User: A leucine lies among the strands of this site on a bacterial CYTH domain-containing protein, touched by both interface helices of a minibinder.

Target: MPANIEIKARVHDFEHLQQKAGQLSGTPCQVILQKDTFFNCPNGRIKLRELGPKHGQLVYYVRQDITGPKHSEYKIFETEAPASLKIILSEAFGVRGVISKVRYLYLVGQTRIHLDDIKGLGKFMELEVVLHPDQTDADGQAIAESLMRQLGIQEQDLIDTAYIDLVEK

Starting binder: EDFEDYMEEVEEYIEEFLDFIDADDEDQVERFLDTQYQLAREYFGDDDDELYEEFRRRLREFFERNQ

Structure prediction before any mutation:
């Protein structure tokens, strides 16, 4: 089961953070167009992530409501037919909401730094530390905290809310 | 599988995001085009430099035309 240690934060100076992330990565970022459709789900969260017309990921996870680094596990099913799957799931379960964003992805060692420009919601960032099989949650937390300091992420900017919950409020 | 059908679908998909990409930021545009090409290559399984150049040229023209 894939496991990550993750943090999320609001971003006040997006360009400055992009420069810092680029310096840490040392390579050009990826610019990713993501459209997440969330469906009504009695247990946990389920979304279809569209990355392009023939690239989708059905993602299931259970949300933890804490700030700071947290353990996350995702179940993912890849599909080359996201539009058809979206229709089926929309009709079967109903759409809770849609989050569309431009994501700037920087890779630093085993960490994915996501800088997100979310339509109608604002600028955010995420760290995803991908745990190696022999690493503990504490190992991942130390990596995440070190990167937070290097990026200048303040504790008051951390959020524990999923983006879809922010749109609903 | 038709390249033309795929191009129409990509253009439709990116339309929602056009106002988020700054056409004057050449590096951002290049990163965006690279991502779209990688996805196309994964779908078709092709490694054809001429197809790559045509794909990028058409997407850039579409992007510029819709500014």
């Amino acid at each position: 089961m894939p496991a990550n240690i993750e943090i999320k934060a609001r971003v006040h100076d997006f360009e400055h953070l992009q420069q810092k992330a680029g310096q840490l990565s040392g390579t050009p970022c990826q610019v990713i167009l993501q459209k997440d459709t969330f469906f009504n789900c009695p247990n946990g969260r389920i979304k279809l992530r569209e990355l392009g017309p023939k690239h989708g990921q059905l993602v299931y996870y259970v949300r933890q409501d804490i700030t700071g680094p947290k353990h996350s596990e995702y179940k993912i099913f890849e599909t080359e037919a996201p539009a058809s799957l979206k229709i089926i799931l929309s009709e079967a379960f109903g759409v809770r909401g849609v989050i569309s964003k431009v994501r700037y992805l920087y890779l630093v060692g085993q960490t994915r730094i996501h800088l997100d420009d979310i339509k109608g919601l604002g600028k955010f960032m995420e760290l995803e530390v991908v745990l190696h099989p022999d690493q503990t949650d504490a190992d991942g937390q130390a990596i995440a905290e070190s990167l937070m300091r290097q990026l200048g992420i303040q504790e008051q900017d951390l959020i524990d809310t999923a983006y879809i919950d922010l749109v609903e409020k | 599988e038709d390249f033309e059908d795929y191009m129409e679908e990509v253009e439709e998909y990116i339309e929602e995001f056009l106002d988020f990409i700054d056409a004057d930021d050449e590096d951002q545009v290049e990163r965006f085009l690279d991502t779209q090409y990688q996805l196309a290559r994964e779908y078709f399984g092709d490694d054809d430099d001429e197809l790559y150049e045509e794909f990028r040229r058409r997407l850039r023209e579409f992007f510029e035309r819709n500014q």

How are the variants judged?

Advisor: Each is compared with the reference, the best design so far. All structures and outcomes are computed, so experiments might disagree.

User: Binder Glu16 bonds to target Lys35 and Ser100, Thr35 to Val31's backbone, and Leu39 to His55, which Glu42 grazes. Does E16N, T35F, L39I, E42F improve binding?

Advisor: No, predicted binding declines sharply. No reliable pose emerges, though losing a salt bridge and Thr35's hydroxyl may contribute.

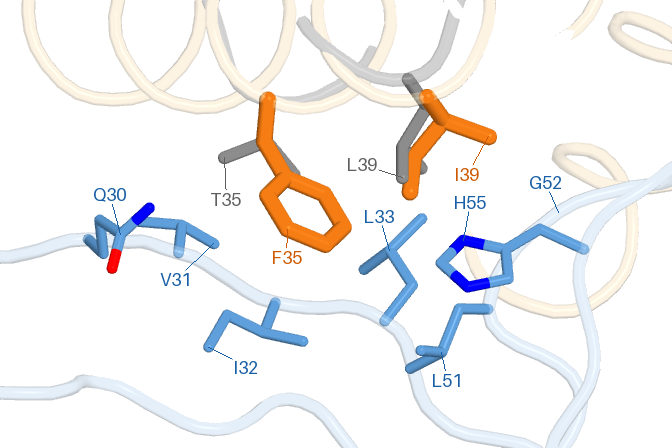
T35F and L39I near target Val31 and His55, with old side chains gray, new ones orange and target residues blue. These views use one predicted model apiece and draw its polar contacts as dashes; the description keeps to bonds found in a majority of the models.

User: Binder Gln38 has no lasting contact, while Tyr43 meets target Lys54 and Glu80. Would Q38Y, Y43K loosen the hold?

Advisor: Yes, greatly, in the model. Neither new residue engages the target; perhaps a lysine is unwelcome beside target Lys54.

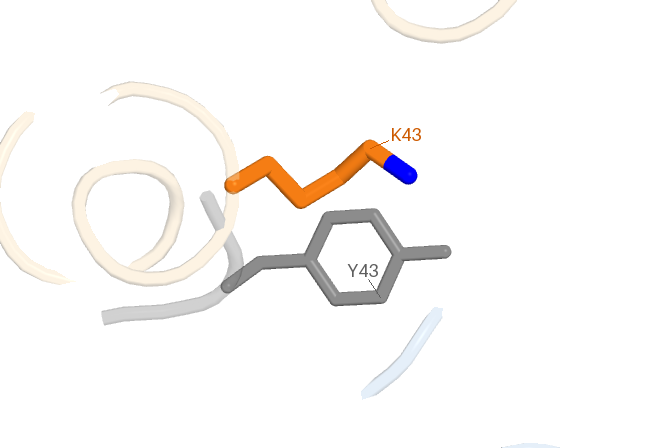
Y43K, with the old binder laid onto the new pose and no target residue near enough to draw.

User: Binder Tyr6 covers target Pro53 and Lys54, and Thr35 bonds to Val31. What is the verdict on Y6D, T35E?

Advisor: Unfavourable; computed binding plunges. Binder Asp6 only brushes target Lys54, and Glu35 touches Gln30 and Val31 without the hydrogen bond. Either loss could matter.

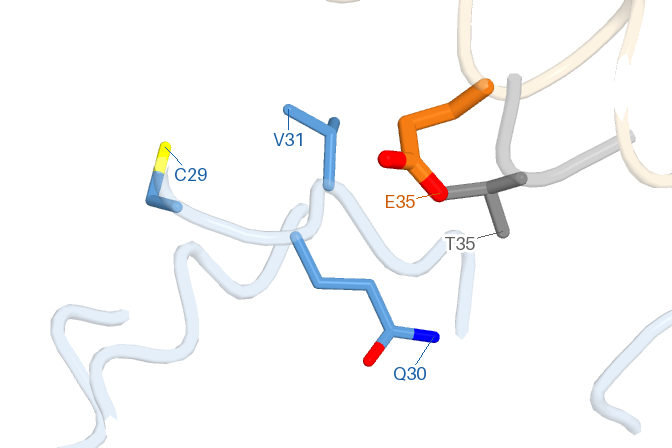
T35E beside target Gln30 and Val31.

User: Binder Phe17 rests on target Leu33, Gln34, Ser100 and Lys101, and Arg31 on Pro28, Cys29 and Val31. Does F17Y, R31K bind more tightly or loosely?

Advisor: Far more loosely, by prediction. Binder Lys31 keeps arginine's partners and Tyr17 hydrogen-bonds to target Gln34's backbone, so the contacts leave this unexplained.

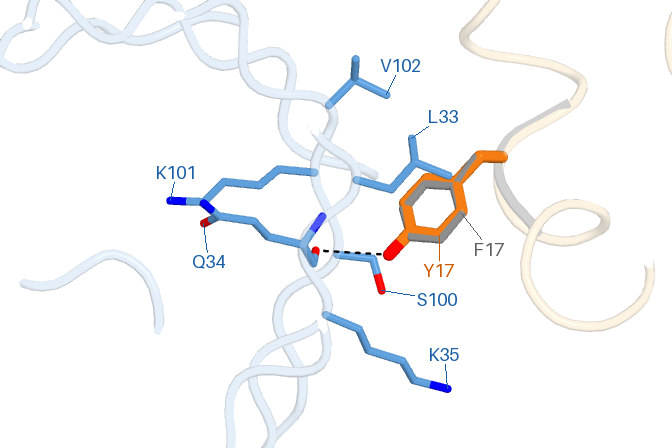
F17Y near target Leu33 and Gln34.

User: Binder Tyr13 bonds to the backbone of target Leu33 and Glu50 and lies along Glu50 through Pro53. Does Y13G, F17I, E42V, Y43V, replacing it and Phe17, Glu42 and Tyr43, weaken or strengthen the grip?

Advisor: It weakens the modelled grip severely, leaving the pose uncertain. Removing these aromatic rings probably strips away much of the buried surface.

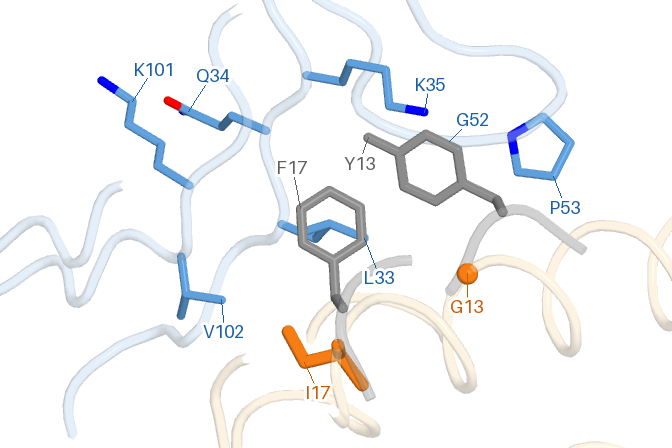
Y13G and F17I near target Leu33 and Pro53.

User: Y6A, Y13D, R31N, T35M alters binder residues facing target Pro53 and Val31. Is binding diminished?

Advisor: Yes, heavily, in a prediction with no trustworthy pose. Swapping binder Tyr13 for aspartate near target Glu50 may cause repulsion.

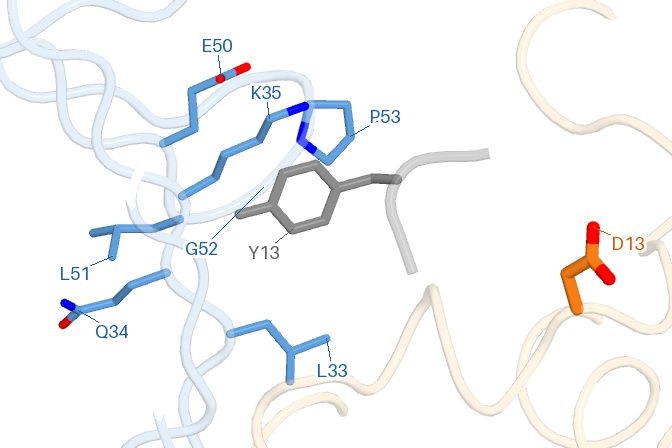
Y13D near target Glu50, with the variant laid onto the earlier pose.

User: Binder Glu9 pairs with target Lys54, and Phe20 contacts Val102, Asp117 and Lys119. Does adding E9K and F20Y to F17Y, R31K improve on the reference?

Advisor: No, predicted binding declines. Binder Tyr20 keeps those partners, while Lys9 sets a like charge beside target Lys54. Yet F17Y, R31K alone fares worse, so repulsion is an incomplete explanation.

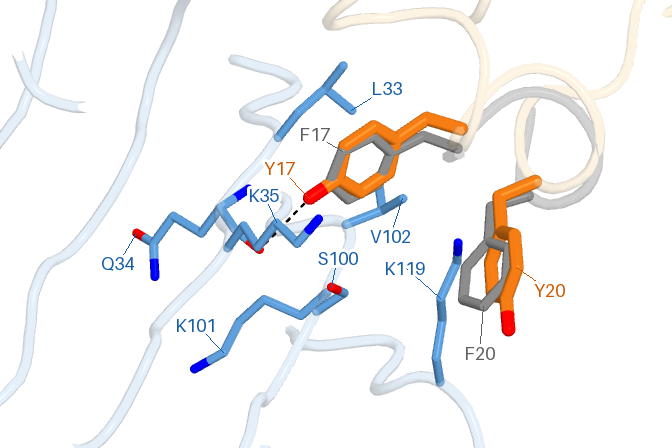
F17Y and F20Y near target Leu33, Val102 and Lys119.

User: Binder Gln28 hydrogen-bonds to target Tyr104, and Phe32 covers Val31 and Leu33. Would Q28M, F32M loosen the hold?

Advisor: No, the predicted hold tightens, and this becomes the reference. Binder Met28 lies against target Val31 and Tyr104, Met32 keeps phenylalanine's partners, and Asp19 gains a salt bridge to Lys119. Flexible nonpolar chains may suit this patch, though neither mutation is isolated.

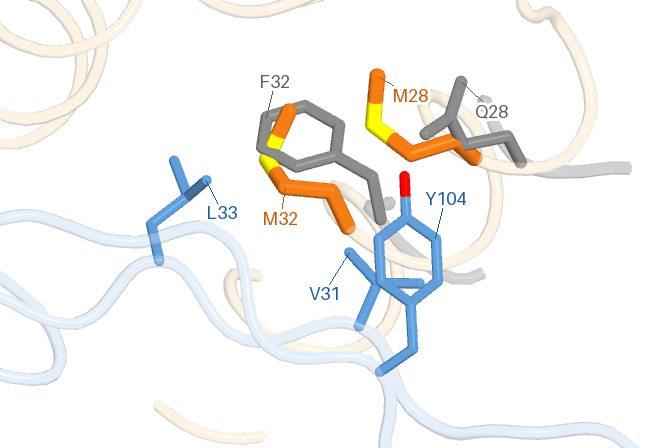
Q28M and F32M against target Val31, Leu33 and Tyr104.

User: Binder Tyr6 touches target Pro53, while Tyr13, Ile14 and Phe17 meet Leu33. Your verdict on Y6F, Y13H, I14V, F17Q?

Advisor: Unfavourable; computed binding falls steeply, with no dependable pose. Smaller, more polar residues probably cover target Leu33 poorly.

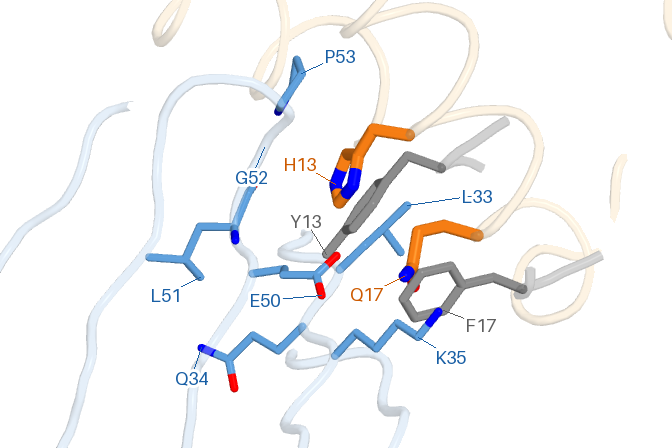
Y13H and F17Q near target Leu33 and Glu50.

User: Binder Phe17 now touches target Leu33 and Gln34, and Glu42 skims His55. Is F17R, E42L tighter or looser?

Advisor: Looser, as modelled. Binder Leu42 still only skims. Arg17 pairs with target Glu50 but approaches Lys35, which loses its salt bridge to binder Glu16, plausibly a poor trade.

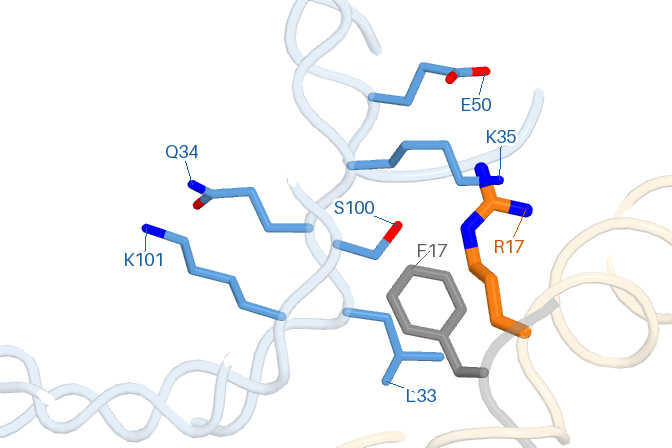
F17R near target Lys35 and Glu50.

User: Binder Ile14 contacts target Leu33, and Arg31 spans Pro28, Cys29 and Val31. What does I14L, R31S do to the grip?

Advisor: It is predicted to weaken. Binder Leu14 hardly reaches target Leu33, and Ser31 bonds to the backbone of Cys29 and Val31 but leaves Pro28. The new bonds apparently cannot repay the lost packing.

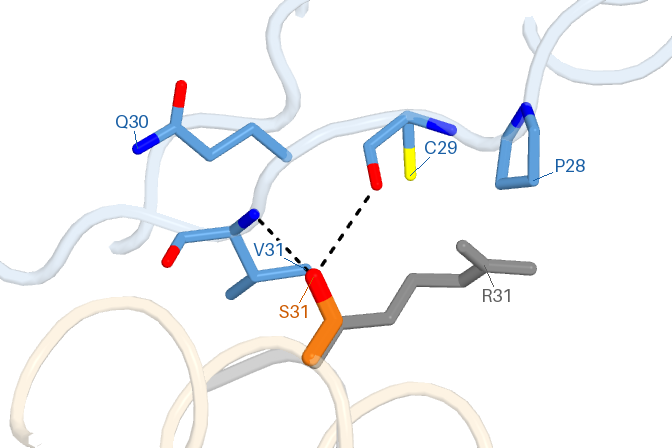
R31S near target Pro28, Cys29 and Val31.

User: Binder Arg31 and Met32 share target Val31, and Met32 also meets Leu33. Does R31H, M32E diminish binding?

Advisor: Yes, drastically, by computation, and the pose is unresolved. A carboxylate against these hydrophobic residues is a likely cost.

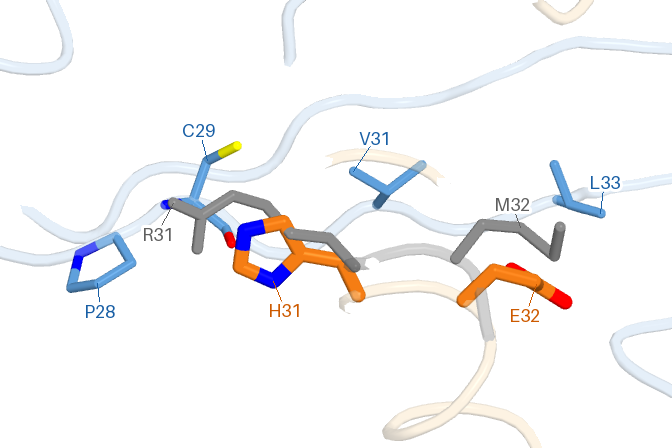
R31H and M32E near target Val31 and Leu33.

User: Binder Glu1 and Ala23 lack steady contacts, Tyr13 bonds to the target backbone, and Phe20 touches Ser100 through Val102 and Lys119. Does E1M, Y13F, F20L, A23P improve binding?

Advisor: Yes, predicted binding improves, making this the reference. Binder Met1 reaches target Lys54, Phe13 lies on Leu33 and Glu50 through Gly52, Leu20 meets Lys101, Val102, Asp117 and Lys119, and Pro23 stays clear. The credit cannot be divided, but the tyrosine's hydrogen bonds appear dispensable.

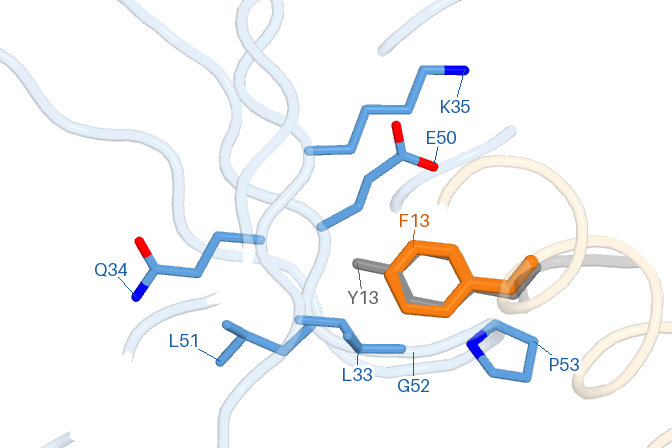
Y13F beside target Leu33, Glu50, Leu51 and Gly52.

User: Binder Ile14 touches target Leu33, while Glu15 has no steady partner. Would I14V, E15R loosen the hold?

Advisor: No, the modelled hold is about unchanged, so the reference stays. Binder Val14 just grazes target Leu33 and Arg15 stays unengaged, suggesting some tolerance here.

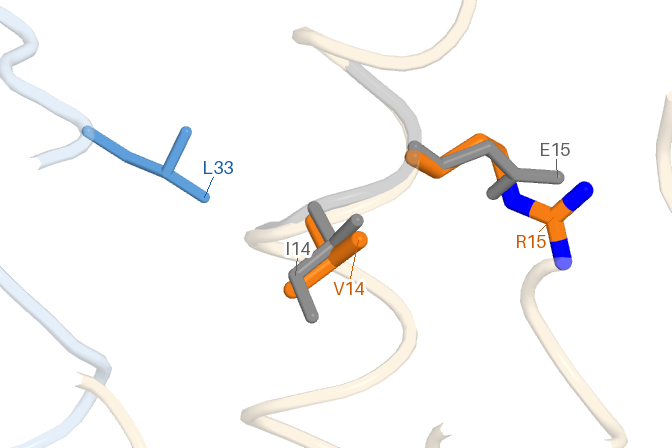
I14V and E15R with target Leu33.

User: Binder Leu20 sits by target Val102, Asp117 and Lys119, and Met32 on Val31 and Leu33. What verdict does L20K, M32E get?

Advisor: Unfavourable; predicted binding drops a long way. Binder Lys20 forms a salt bridge with target Asp117, but Glu32 loses Val31. Both variants carrying M32E fare badly, making it a suspect.

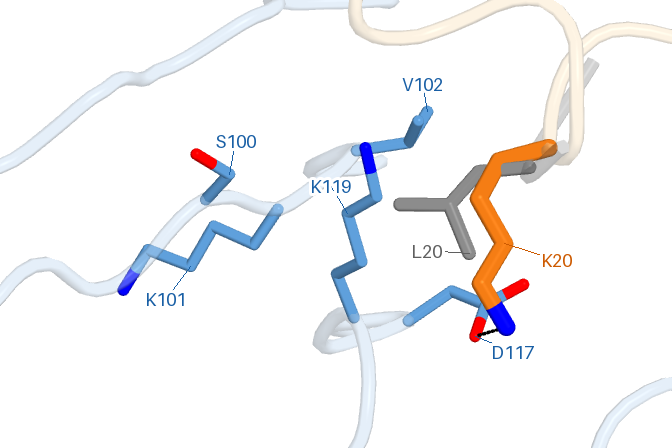
L20K near target Val102, Asp117 and Lys119.

User: Binder Phe17 now spans target Leu33 through Lys35, Ser100 and Lys101, near Leu20 on Val102. Is F17Q, L20I tighter or looser?

Advisor: Looser, in the prediction. Binder Gln17 retains only target Leu33, and Ile20 trades Asp117 for Ser100. The ring's broad coverage is probably missed.

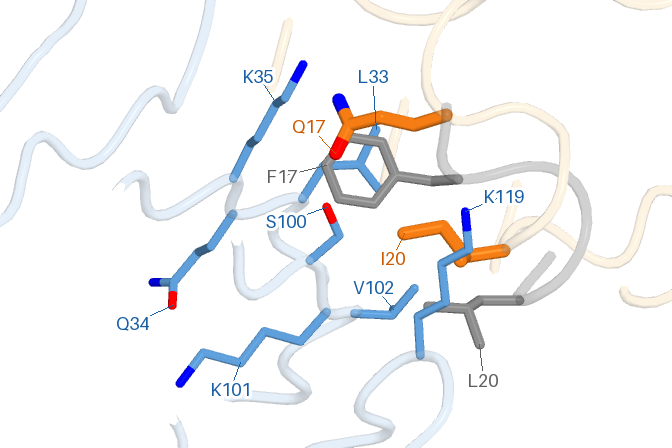
L20I and F17Q near target Leu33 and Val102.

User: Binder Val10 touches target Pro53, and Met32 covers Val31 and Leu33. Does V10K, M32Y weaken or strengthen the grip?

Advisor: It weakens the computed grip. Both new residues keep the old partners, so the cause is unclear; added charge or bulk may fit poorly.

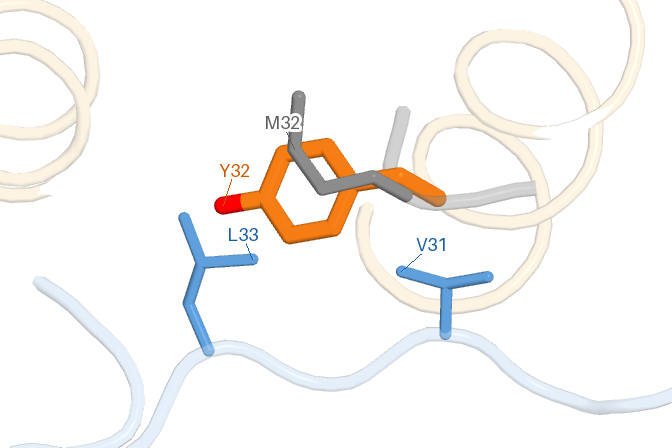
M32Y against target Val31 and Leu33.

User: Binder Leu39 contacts target Leu51 and His55, and Val10 meets Pro53. Is binding diminished with V10L, L39N?

Advisor: No, predicted binding is about level, and the reference stays. Binder Leu10 keeps target Pro53, while Asn39 hydrogen-bonds to His55 and Leu51's backbone, perhaps offsetting lost packing.

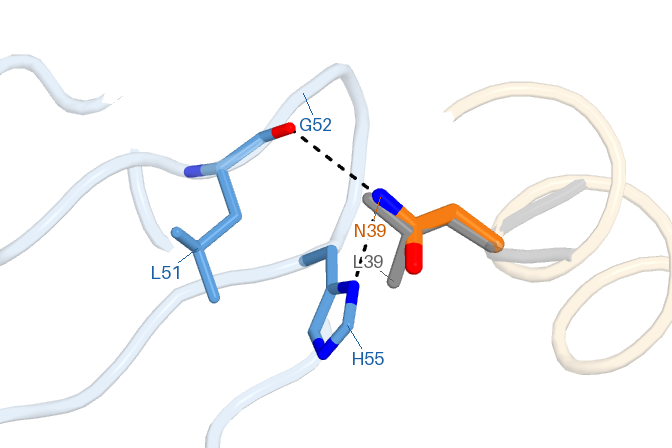
L39N beside target Leu51 and His55.

User: Which design is best overall, and what does this target want?

Advisor: The design carrying Q28M, F32M, E1M, Y13F, F20L and A23P has a confident modelled interface and far better predicted binding than the start.

Final binder: MDFEDYMEEVEEFIEEFLDLIDPDDEDMVERMLDTQYQLAREYFGDDDDELYEEFRRRLREFFERNQ

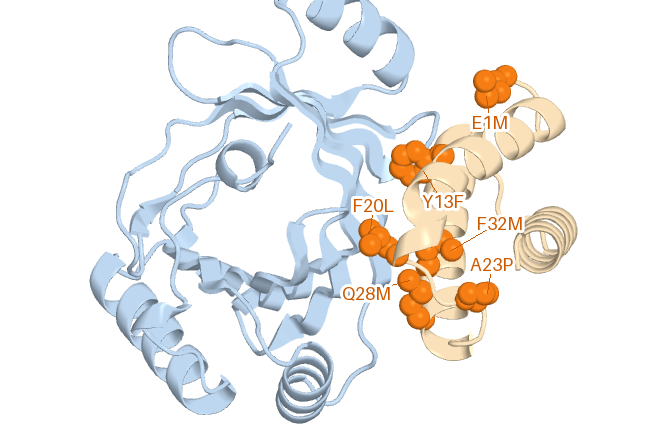
The final complex, target pale blue and binder pale orange, with changed side chains as orange spheres.

The predictions favor nonpolar cover over target Val31, Leu33 and Val102, though mutations always come in groups, so individual roles are inferred. On the binder, that means aromatic rings at 13 and 17, preferably phenylalanine, leucine at 20, and methionine at 28 and 32. Around these, they favor keeping binder Tyr6 and Tyr43 near target Lys54, Arg31 along Pro28 and Cys29, Thr35 bonded to Val31, and Glu16 and Asp19 paired with Lys35 and Lys119.

Binder positions 10, 14, 15 and 39 appear to allow some variation. The predictions disfavor charge at 17, 20 or 32, small or polar replacements for the central rings, and positive charges beside the target's lysines; a new salt bridge or hydrogen bond does not reliably make up for lost packing.